# Editing a nanobody against the putative HNH nuclease YajD

The target, YajD from Ligilactobacillus salitolerans (possibly a single domain): MIPFDHRYCDVHAPLHKQYQVTSHKQKLVDYKQYNRTQRDDKANSFYRTKQWEQVRNYVVNRDMNMCQVCGNTVTNRKIVDHCIRLEYCRNPLDTANLNTLCYRCHGIKTRMEKRMVEQGKENILQHAKFSWWKKAINEKL

The starting nanobody: DVQLQASGGGSVQAGGSLRLSCVASQNIDSFNNTGWYRQVPGSQRERVALIVGNFILYAGSVEGRFTISRDNAKNSIYLQMNNLKPEDSAVYYCRAYRGSPYWGQGTQVTVSS

Co-folded model of the target and the binder:
Amino acid sequence: MIPFDHRYCDVHAPLHKQYQVTSHKQKLVDYKQYNRTQRDDKANSFYRTKQWEQVRNYVVNRDMNMCQVCGNTVTNRKIVDHCIRLEYCRNPLDTANLNTLCYRCHGIKTRMEKRMVEQGKENILQHAKFSWWKKAINEKL
Amino acid sequence: DVQLQASGGGSVQAGGSLRLSCVASQNIDSFNNTGWYRQVPGSQRERVALIVGNFILYAGSVEGRFTISRDNAKNSIYLQMNNLKPEDSAVYYCRAYRGSPYWGQGTQVTVSS
């Protein structure tokens, strides 16, 4: 499964109450999947909103197009990742909880999150700071 | 203490509809987010629908068929499930998150072909 940023960039209409409802209709991917679908395709309508696109662009610029875990400049699709997963958030647009990651570091984080849920360690996911993730992911690079 | 009571499950033929309800013992505005999850035996619970802030997210497999909504006056969240398929058969759990997850006890949905 490839999380393609093109889906996050195509919000053109002004935000409207009915626009939000319309955005929720435009999802399609099924599942191979149970492992990854909760992070990628299941959140797709949110990632199409004007508000998300504005926040995403701010975060990428703040981060100077660099992966906040490994430090490498991201020349391809940039992923703006929720440090604390959406399932635990009140404000999904809080920029303090958002970091630009490359595909490799994002993939490592996603796999670690999955394993931690399987192991009953969800409490860690609810509270882990980005500094913890940065160290933990770098140890696996 | 937070209690969630889910109801509305049942048996239905493919193509049918069900409406799930979940009543919270506390004001649902006090939670970071609320949603519906489902689980089939031998698998992890999967997110079906989530309300977070002013946004709604759906699993791709249910988008266009399921609608989550909430009624703050009744401290309730709902899941309208239309055009049900056999693969939608599962125990459905409502969830509310505030510092920790709070789960309803589940309601069985069975869709026969």
């Amino acid at each position: 499964m490839i999380p393609f940023d093109h889906r996050y960039c195509d919000v053109h209409a002004p935000l409207h109450k009915q626009y939000q409802v319309t955005s929720h209709k435009q999802k399609l991917v099924d599942y191979k999947q149970y492992n990854r679908t909760q992070r990628d395709d299941k959140a797709n309508s949110f990632y199409r909103t004007k508000q998300w696109e504005q926040v995403r662009n701010y975060v990428v610029n703040r981060d100077m197009n660099m992966c906040q875990v490994c430090g490498n400049t991201v020349t391809n699709r940039k992923i703006v990742d929720h440090c604390i997963r959406l399932e635990y958030c009140r404000n999904p647009l809080d920029t303090a909880n958002l970091n630009t990651l490359c595909y490799r570091c994002h993939g490592i984080k996603t796999r670690m999150e999955k394993r931690m849920v399987e192991q009953g360690k969800e409490n860690i996911l609810q509270h882990a700071k980005f500094s913890w993730w940065k160290k933990a992911i770098n140890e696996k690079l | 203490d937070v209690q969630l009571q889910a109801s509305g499950g049942g048996s239905v033929q493919a193509g049918g509809s069900l409406r799930l309800s979940c009543v919270a013992s506390q004001n649902i505005d006090s939670f970071n987010n609320t949603g519906w999850y489902r689980q089939v035996p031998g698998s992890q619970r999967e997110r079906v629908a989530l309300i977070v802030g002013n946004f709604i997210l759906y699993a791709g497999s249910v988008e266009g068929r399921f609608t989550i909504s909430r009624d703050n006056a009744k401290n309730s969240i709902y899941l309208q499930m239309n055009n049900l398929k056999p693969e939608d058969s599962a125990v459905y759990y409502c969830r509310a998150y505030r510092g920790s997850p709070y789960w309803g006890q589940g309601t069985q949905v069975t869709v026969s072909s």

The site centers on a target loop, Leu86 to Leu93, flanked by Phe46 and Gln126. The nanobody's CDR1 hydrogen-bonds to the loop, CDR2 covers Phe46 and Pro92, and its Arg47 and Arg95 meet target Glu87.

All structures and binding outcomes here are computed, not measured. Numbering is sequential along each chain, without an antibody scheme. Edits are always to the nanobody, and each mutant is compared with the incumbent, the best design so far.

## 1. What does Leu57→Ile + Arg95→Ser + Ser100→Asn do?

Leu57 rests against target Phe46, Arg95 hydrogen-bonds to the target's Glu87 backbone, and Ser100 grazes target Gln126.

Prediction: binding is sharply reduced, and no reliable pose emerges. Serine may be too short to replace arginine at Glu87.

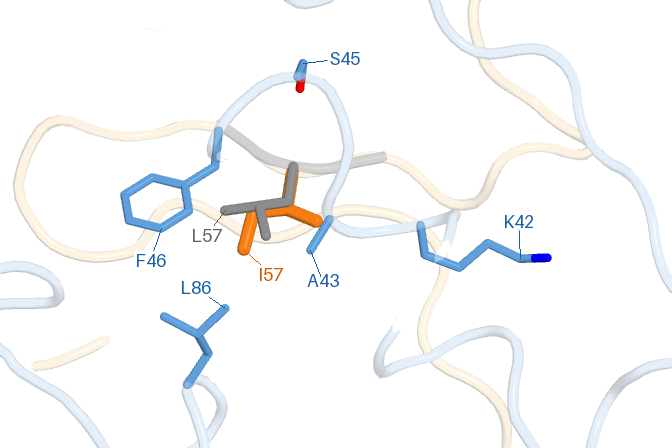
Leu57→Ile near target Phe46 and Leu86, with the old side chain gray, the new orange and the target blue. Each close-up shows one of several predicted models, with close polar atoms joined by dashes; the text counts only contacts that most of the models share.

## 2. How does Thr34→Val + Leu57→Ser + Ser100→Arg fare?

Thr34 has no stable partner, Leu57 meets target Phe46, and Ser100 skims target Gln126.

Prediction: the mutant underperforms badly in silico, with its placement uncertain. Serine offers little nonpolar surface for Phe46, which may contribute.

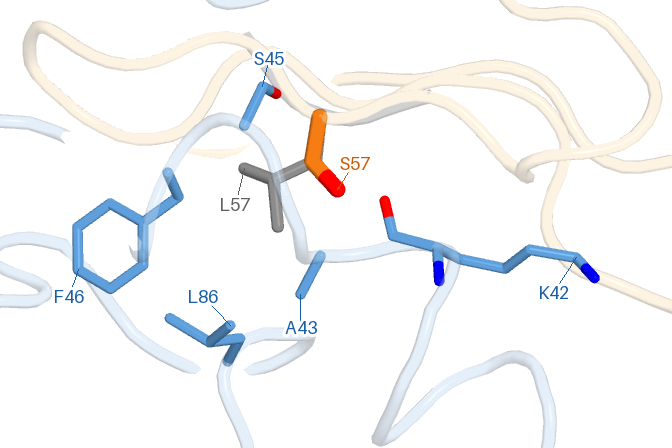
Leu57→Ser beside target Phe46 and Leu86.

## 3. What about Asp29→Ser + Asn32→Gln + Leu57→Ser?

Asp29's backbone bonds to target Arg90, Asn32 to the target's Tyr88 backbone, and Leu57 touches target Phe46.

Prediction: binding is greatly reduced, without a dependable pose. The longer glutamine could misplace the amide, compounding any loss at Phe46.

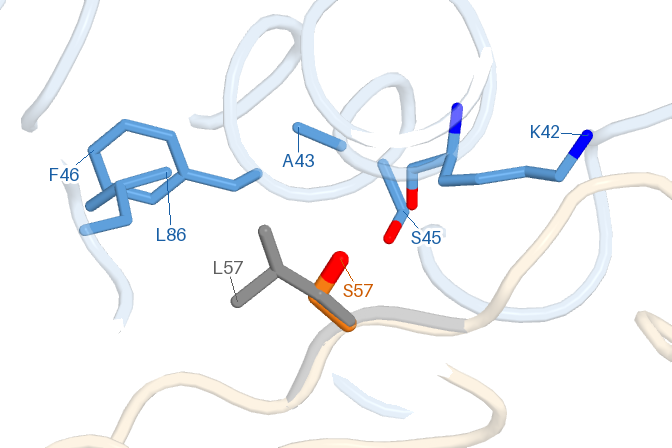
Leu57→Ser with target Ser45, Phe46 and Leu86.

## 4. What follows from Ser30→Phe + Asn33→Trp + Tyr97→Val?

Ser30's backbone bonds to target Arg90, and Asn33 to the target backbone at Leu86, Glu87 and Cys89. Tyr97 lies against target Tyr88 and bonds to Gln126.

Prediction: the mutant heavily underperforms, and the model cannot place it confidently. Tryptophan probably cannot reproduce asparagine's compact hydrogen bonding, and valine lacks tyrosine's ring and hydroxyl.

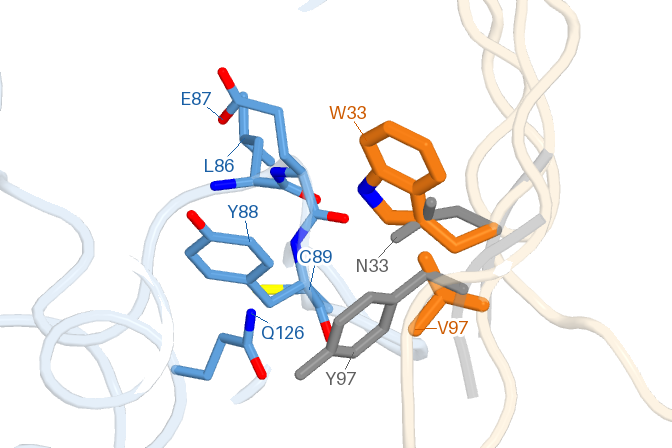
Asn33→Trp + Tyr97→Val near target Leu86 to Cys89 and Gln126.

## 5. How does Asn32→Asp + Phe55→His + Ile56→Ser compare?

Asn32 bonds to the target's Tyr88 backbone, and Ile56's backbone to target Ser45. Phe55 nestles among target Phe46, Thr49, Gln51, Pro92 and Leu93.

Prediction: binding is steeply reduced, leaving no trustworthy pose. Histidine may be too polar for this largely hydrophobic patch, and aspartate cannot normally donate a hydrogen bond.

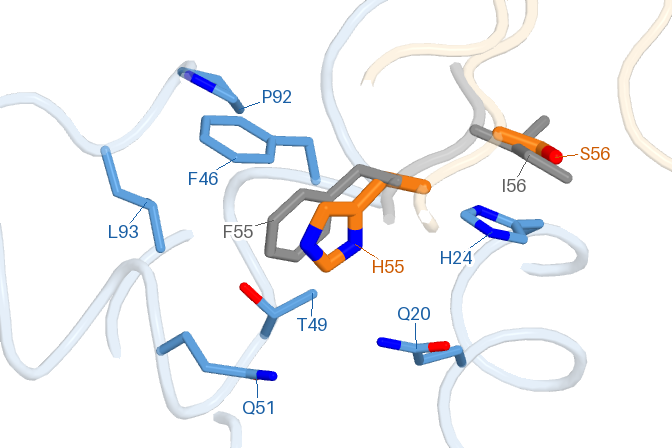
Phe55→His + Ile56→Ser near target Phe46, Pro92 and Leu93.

## 6. What comes of Asp29→Tyr + Val52→Ile + Gly99→Ser?

Asp29's backbone bonds to target Arg90, Val52 sits against target Cys89 and Pro92, and Gly99 brushes target Gln126 and His127.

Prediction: this mutant underperforms by a wide margin, with no convincing pose. Every edit adds bulk, so crowding is possible.

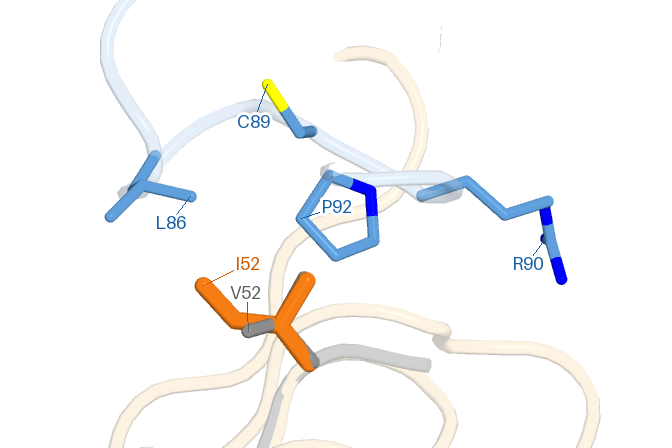
Val52→Ile beside target Cys89 and Pro92.

## 7. Where does Phe31→Asp + Asn32→Arg + Val52→Thr lead?

Phe31 grazes target Arg90, Asn32 lies against target Cys89 and Arg90, and Val52 meets target Cys89 and Pro92.

Prediction: binding is strongly reduced and the pose is unresolved. Arg32 could repel target Arg90, while threonine makes a nonpolar contact more polar.

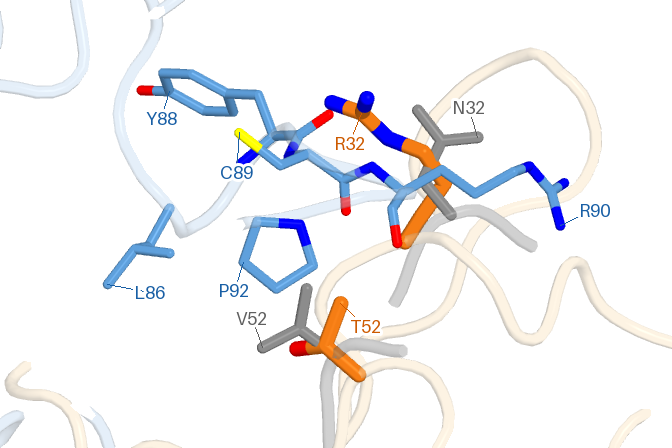
Asn32→Arg + Val52→Thr near target Cys89, Arg90 and Pro92.

## 8. What does Phe31→Gln + Leu57→Phe + Tyr58→Asp change?

Leu57 contacts target Phe46, while Phe31 and Tyr58 only skim target Arg90 and Ala43, respectively.

Prediction: the mutant underperforms severely and finds no reliable placement. The old contacts offer little explanation.

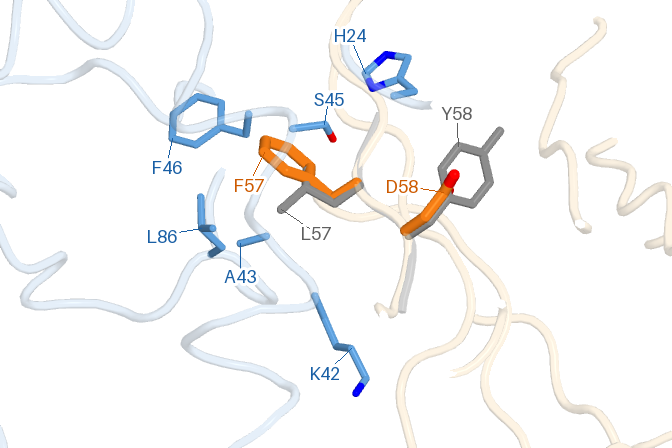
Leu57→Phe + Tyr58→Asp near target Ala43, Phe46 and Leu86.

## 9. How does Asn32→Tyr + Ile56→Leu + Pro101→Ile fare?

Asn32 bonds to the target's Tyr88 backbone, Ile56's backbone bonds to target Ser45, and Pro101 brushes target Gln126.

Prediction: binding is improved, and these edits enter the incumbent. Tyr32 lies against target Arg90 and hydrogen-bonds to it, while Leu56 and Ile101 make only glancing contact. The pose shifts, bringing Leu50 onto target Glu87 and Leu57 onto target Leu86, but Ser30 loses its bond to target Arg90. Tyrosine pairs well with arginine, a plausible contribution that is not tested alone.

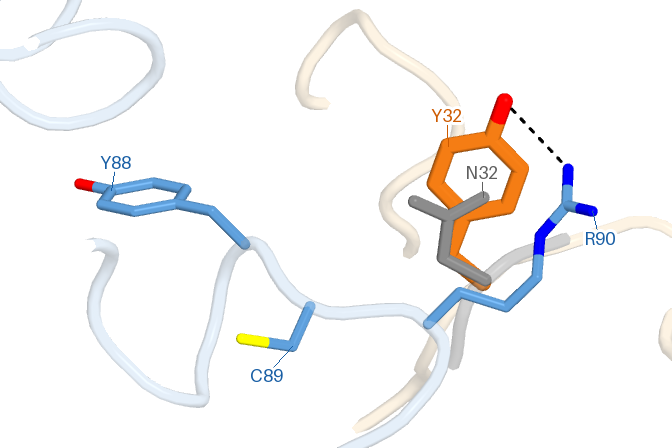
Asn32→Tyr beside target Tyr88, Cys89 and Arg90.

## 10. What about Tyr32→Glu + Asn33→Val + Phe55→Tyr?

Tyr32 engages target Arg90, Asn33 bonds to the target backbone at Glu87 and Cys89, and Phe55 occupies the target's Phe46–Pro92–Leu93 patch.

Prediction: binding is greatly reduced, with no credible pose. Valine's side chain cannot hydrogen-bond, and Tyr55's hydroxyl may suit the patch poorly.

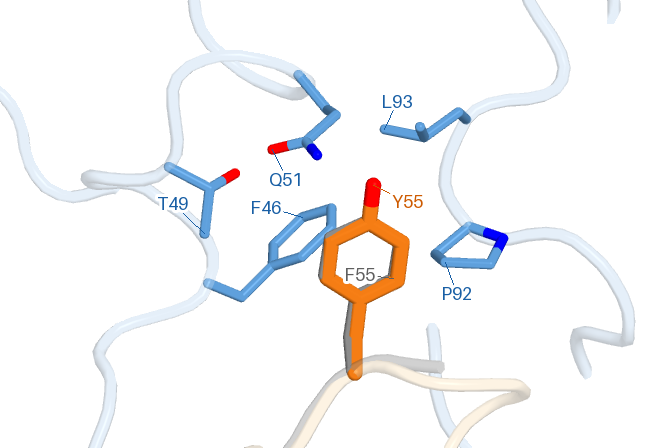
Phe55→Tyr among target Phe46, Gln51, Pro92 and Leu93.

## 11. What follows from Leu57→Phe + Arg95→Lys + Gly99→Phe?

Leu57 touches target Phe46 and Leu86, Arg95 rests against and bonds to target Glu87, and Gly99 grazes target Gln126.

Prediction: the mutant falls far short of the incumbent in silico. In a shifted pose, Phe57 keeps target Leu86 but trades Phe46 for Tyr47. Lys95 retains the hydrogen bond without the packing, and Phe99 adds little. The lost packing may explain the drop.

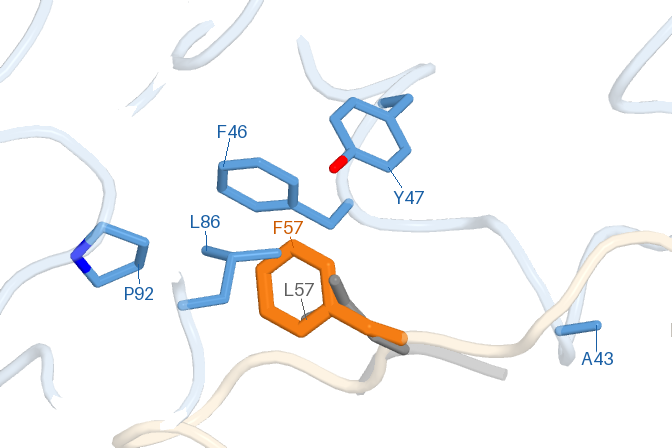
Leu57→Phe near target Phe46, Tyr47 and Leu86.

## 12. How does Thr34→Val + Gly53→Ser + Leu57→Trp compare?

Thr34 has no stable partner, Gly53 skims target Arg90, and Leu57 meets target Phe46 and Leu86.

Prediction: the mutant outperforms by a wide margin and becomes the incumbent. Trp57 spans target Phe46, Tyr47 and Leu86, Ser53 bonds to the target's Arg90 backbone, and Val34 still lacks a steady contact. As the pose moves, Tyr32 gains target Cys89, and Asn33 and Gln44 bond to the target backbone at Leu86 and Lys114, respectively. The broad indole and new hydroxyl may share the credit.

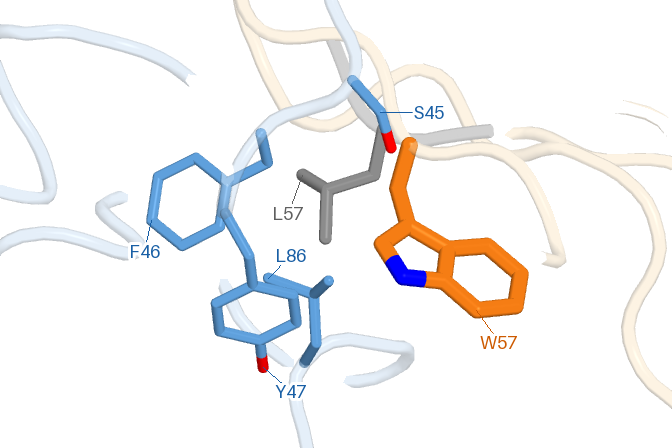
Leu57→Trp beside target Phe46, Tyr47 and Leu86.

## 13. What comes of Asp29→Asn + Tyr32→Asn + Ser53→Gly?

Asp29 now lacks a steady partner, Tyr32 covers target Cys89 and Arg90, and Ser53 bonds to the target's Arg90 backbone.

Prediction: binding is sharply reduced. Asn29 stays unpaired, Asn32 keeps only target Arg90, and Gly53 loses the hydrogen bond. The pose shifts, and Tyr58 releases target Ser45. Trp57 remains and even gains a bond to target Asn44, suggesting it cannot compensate for a looser hold on the loop.

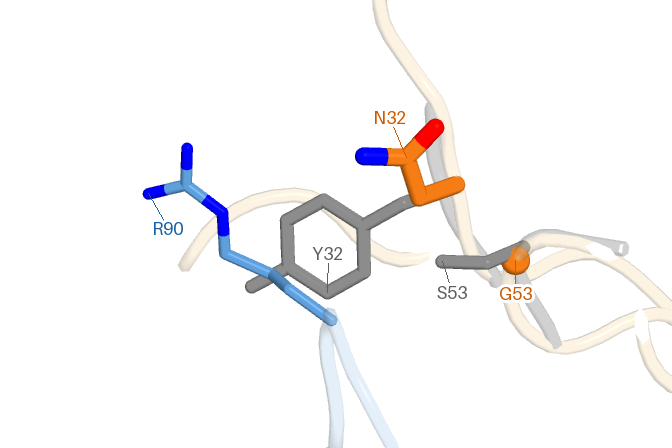
Tyr32→Asn + Ser53→Gly around target Arg90.

## 14. What does Asp29→Ser + Ser53→Asn + Trp57→Ser do?

Asp29 is unpaired, Ser53 bonds to the target's Arg90 backbone, and Trp57 covers target Phe46, Tyr47 and Leu86.

Prediction: the mutant underperforms in silico. Ser29 finds no partner, Asn53 and Ser57 make only faint contact, and the shifted pose costs Arg47 its packing against target Glu87. The lost hydrogen bond and hydrophobic cover probably both matter.

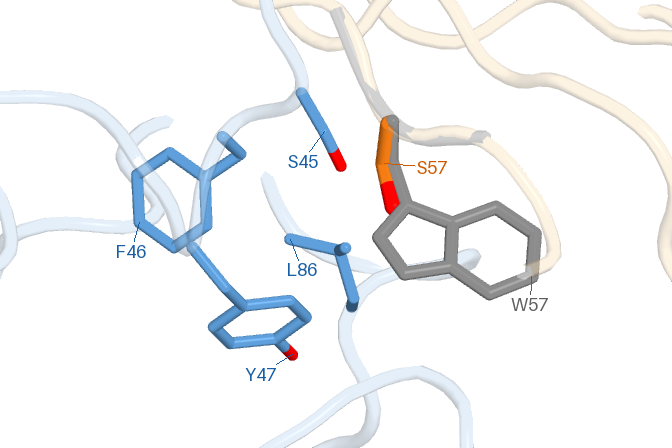
Trp57→Ser near target Phe46, Tyr47 and Leu86.

## 15. Where does Ser53→Gly + Phe55→Ile + Trp57→Leu lead?

Ser53 bonds to the target's Arg90 backbone. Phe55 and Trp57 together cover target Phe46, Tyr47, Gln51, Leu86, Pro92 and Leu93.

Prediction: binding is heavily reduced. Gly53 loses its bond, Ile55 keeps only target Phe46, and Leu57 only target Leu86. The pose shifts, and although Tyr32 gains a bond to target Arg90, both it and Asn33 shed other loop contacts. The smaller side chains likely cover too little surface.

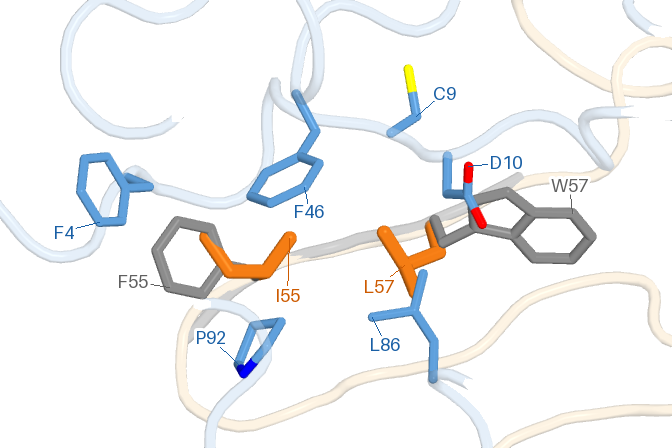
Phe55→Ile + Trp57→Leu near target Phe46, Leu86 and Pro92.

## What this target wants

Mutant 12 is the best design, far outperforming the start in silico with a confidently modelled interface. It carries Asn32→Tyr + Thr34→Val + Gly53→Ser + Ile56→Leu + Leu57→Trp + Pro101→Ile.

Its sequence: DVQLQASGGGSVQAGGSLRLSCVASQNIDSFYNVGWYRQVPGSQRERVALIVSNFLWYAGSVEGRFTISRDNAKNSIYLQMNNLKPEDSAVYYCRAYRGSIYWGQGTQVTVSS

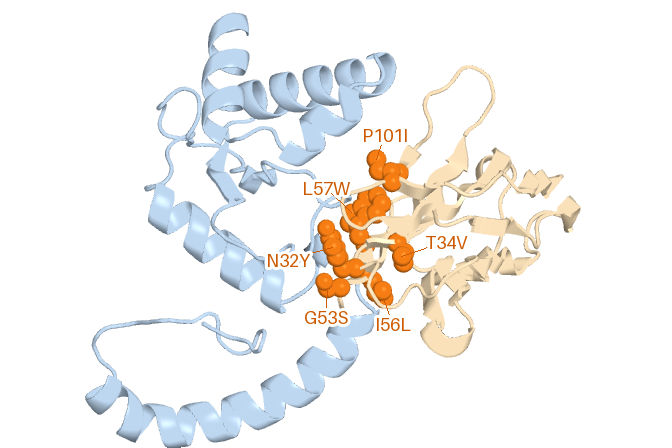
The final complex, with the target pale blue, the nanobody pale orange and changed side chains as orange spheres.

Because edits always come in groups, individual preferences are inferences. The predictions favor broad hydrophobic cover from CDR2: Phe55 against target Phe46, Pro92 and Leu93, Trp57 across target Phe46, Tyr47 and Leu86, and compact Val52 beside target Cys89.

Along the target loop, they favor small polar side chains, Asn33 and Ser53, bonding to the backbone, and Tyr32's ring against target Cys89 and Arg90. Arg47 and Arg95 supply long, positive partners for target Glu87. At the edges, Tyr97 meets target Tyr88 and Gln126, and Glu63 forms a salt bridge with target Arg48.

The predictions argue against charge at nanobody position 32, losing the amide at 33, shrinking 55 or 57, making 55 more polar, or replacing Arg95. An aromatic ring at 57 is no guarantee, since both phenylalanine mutants underperform in silico.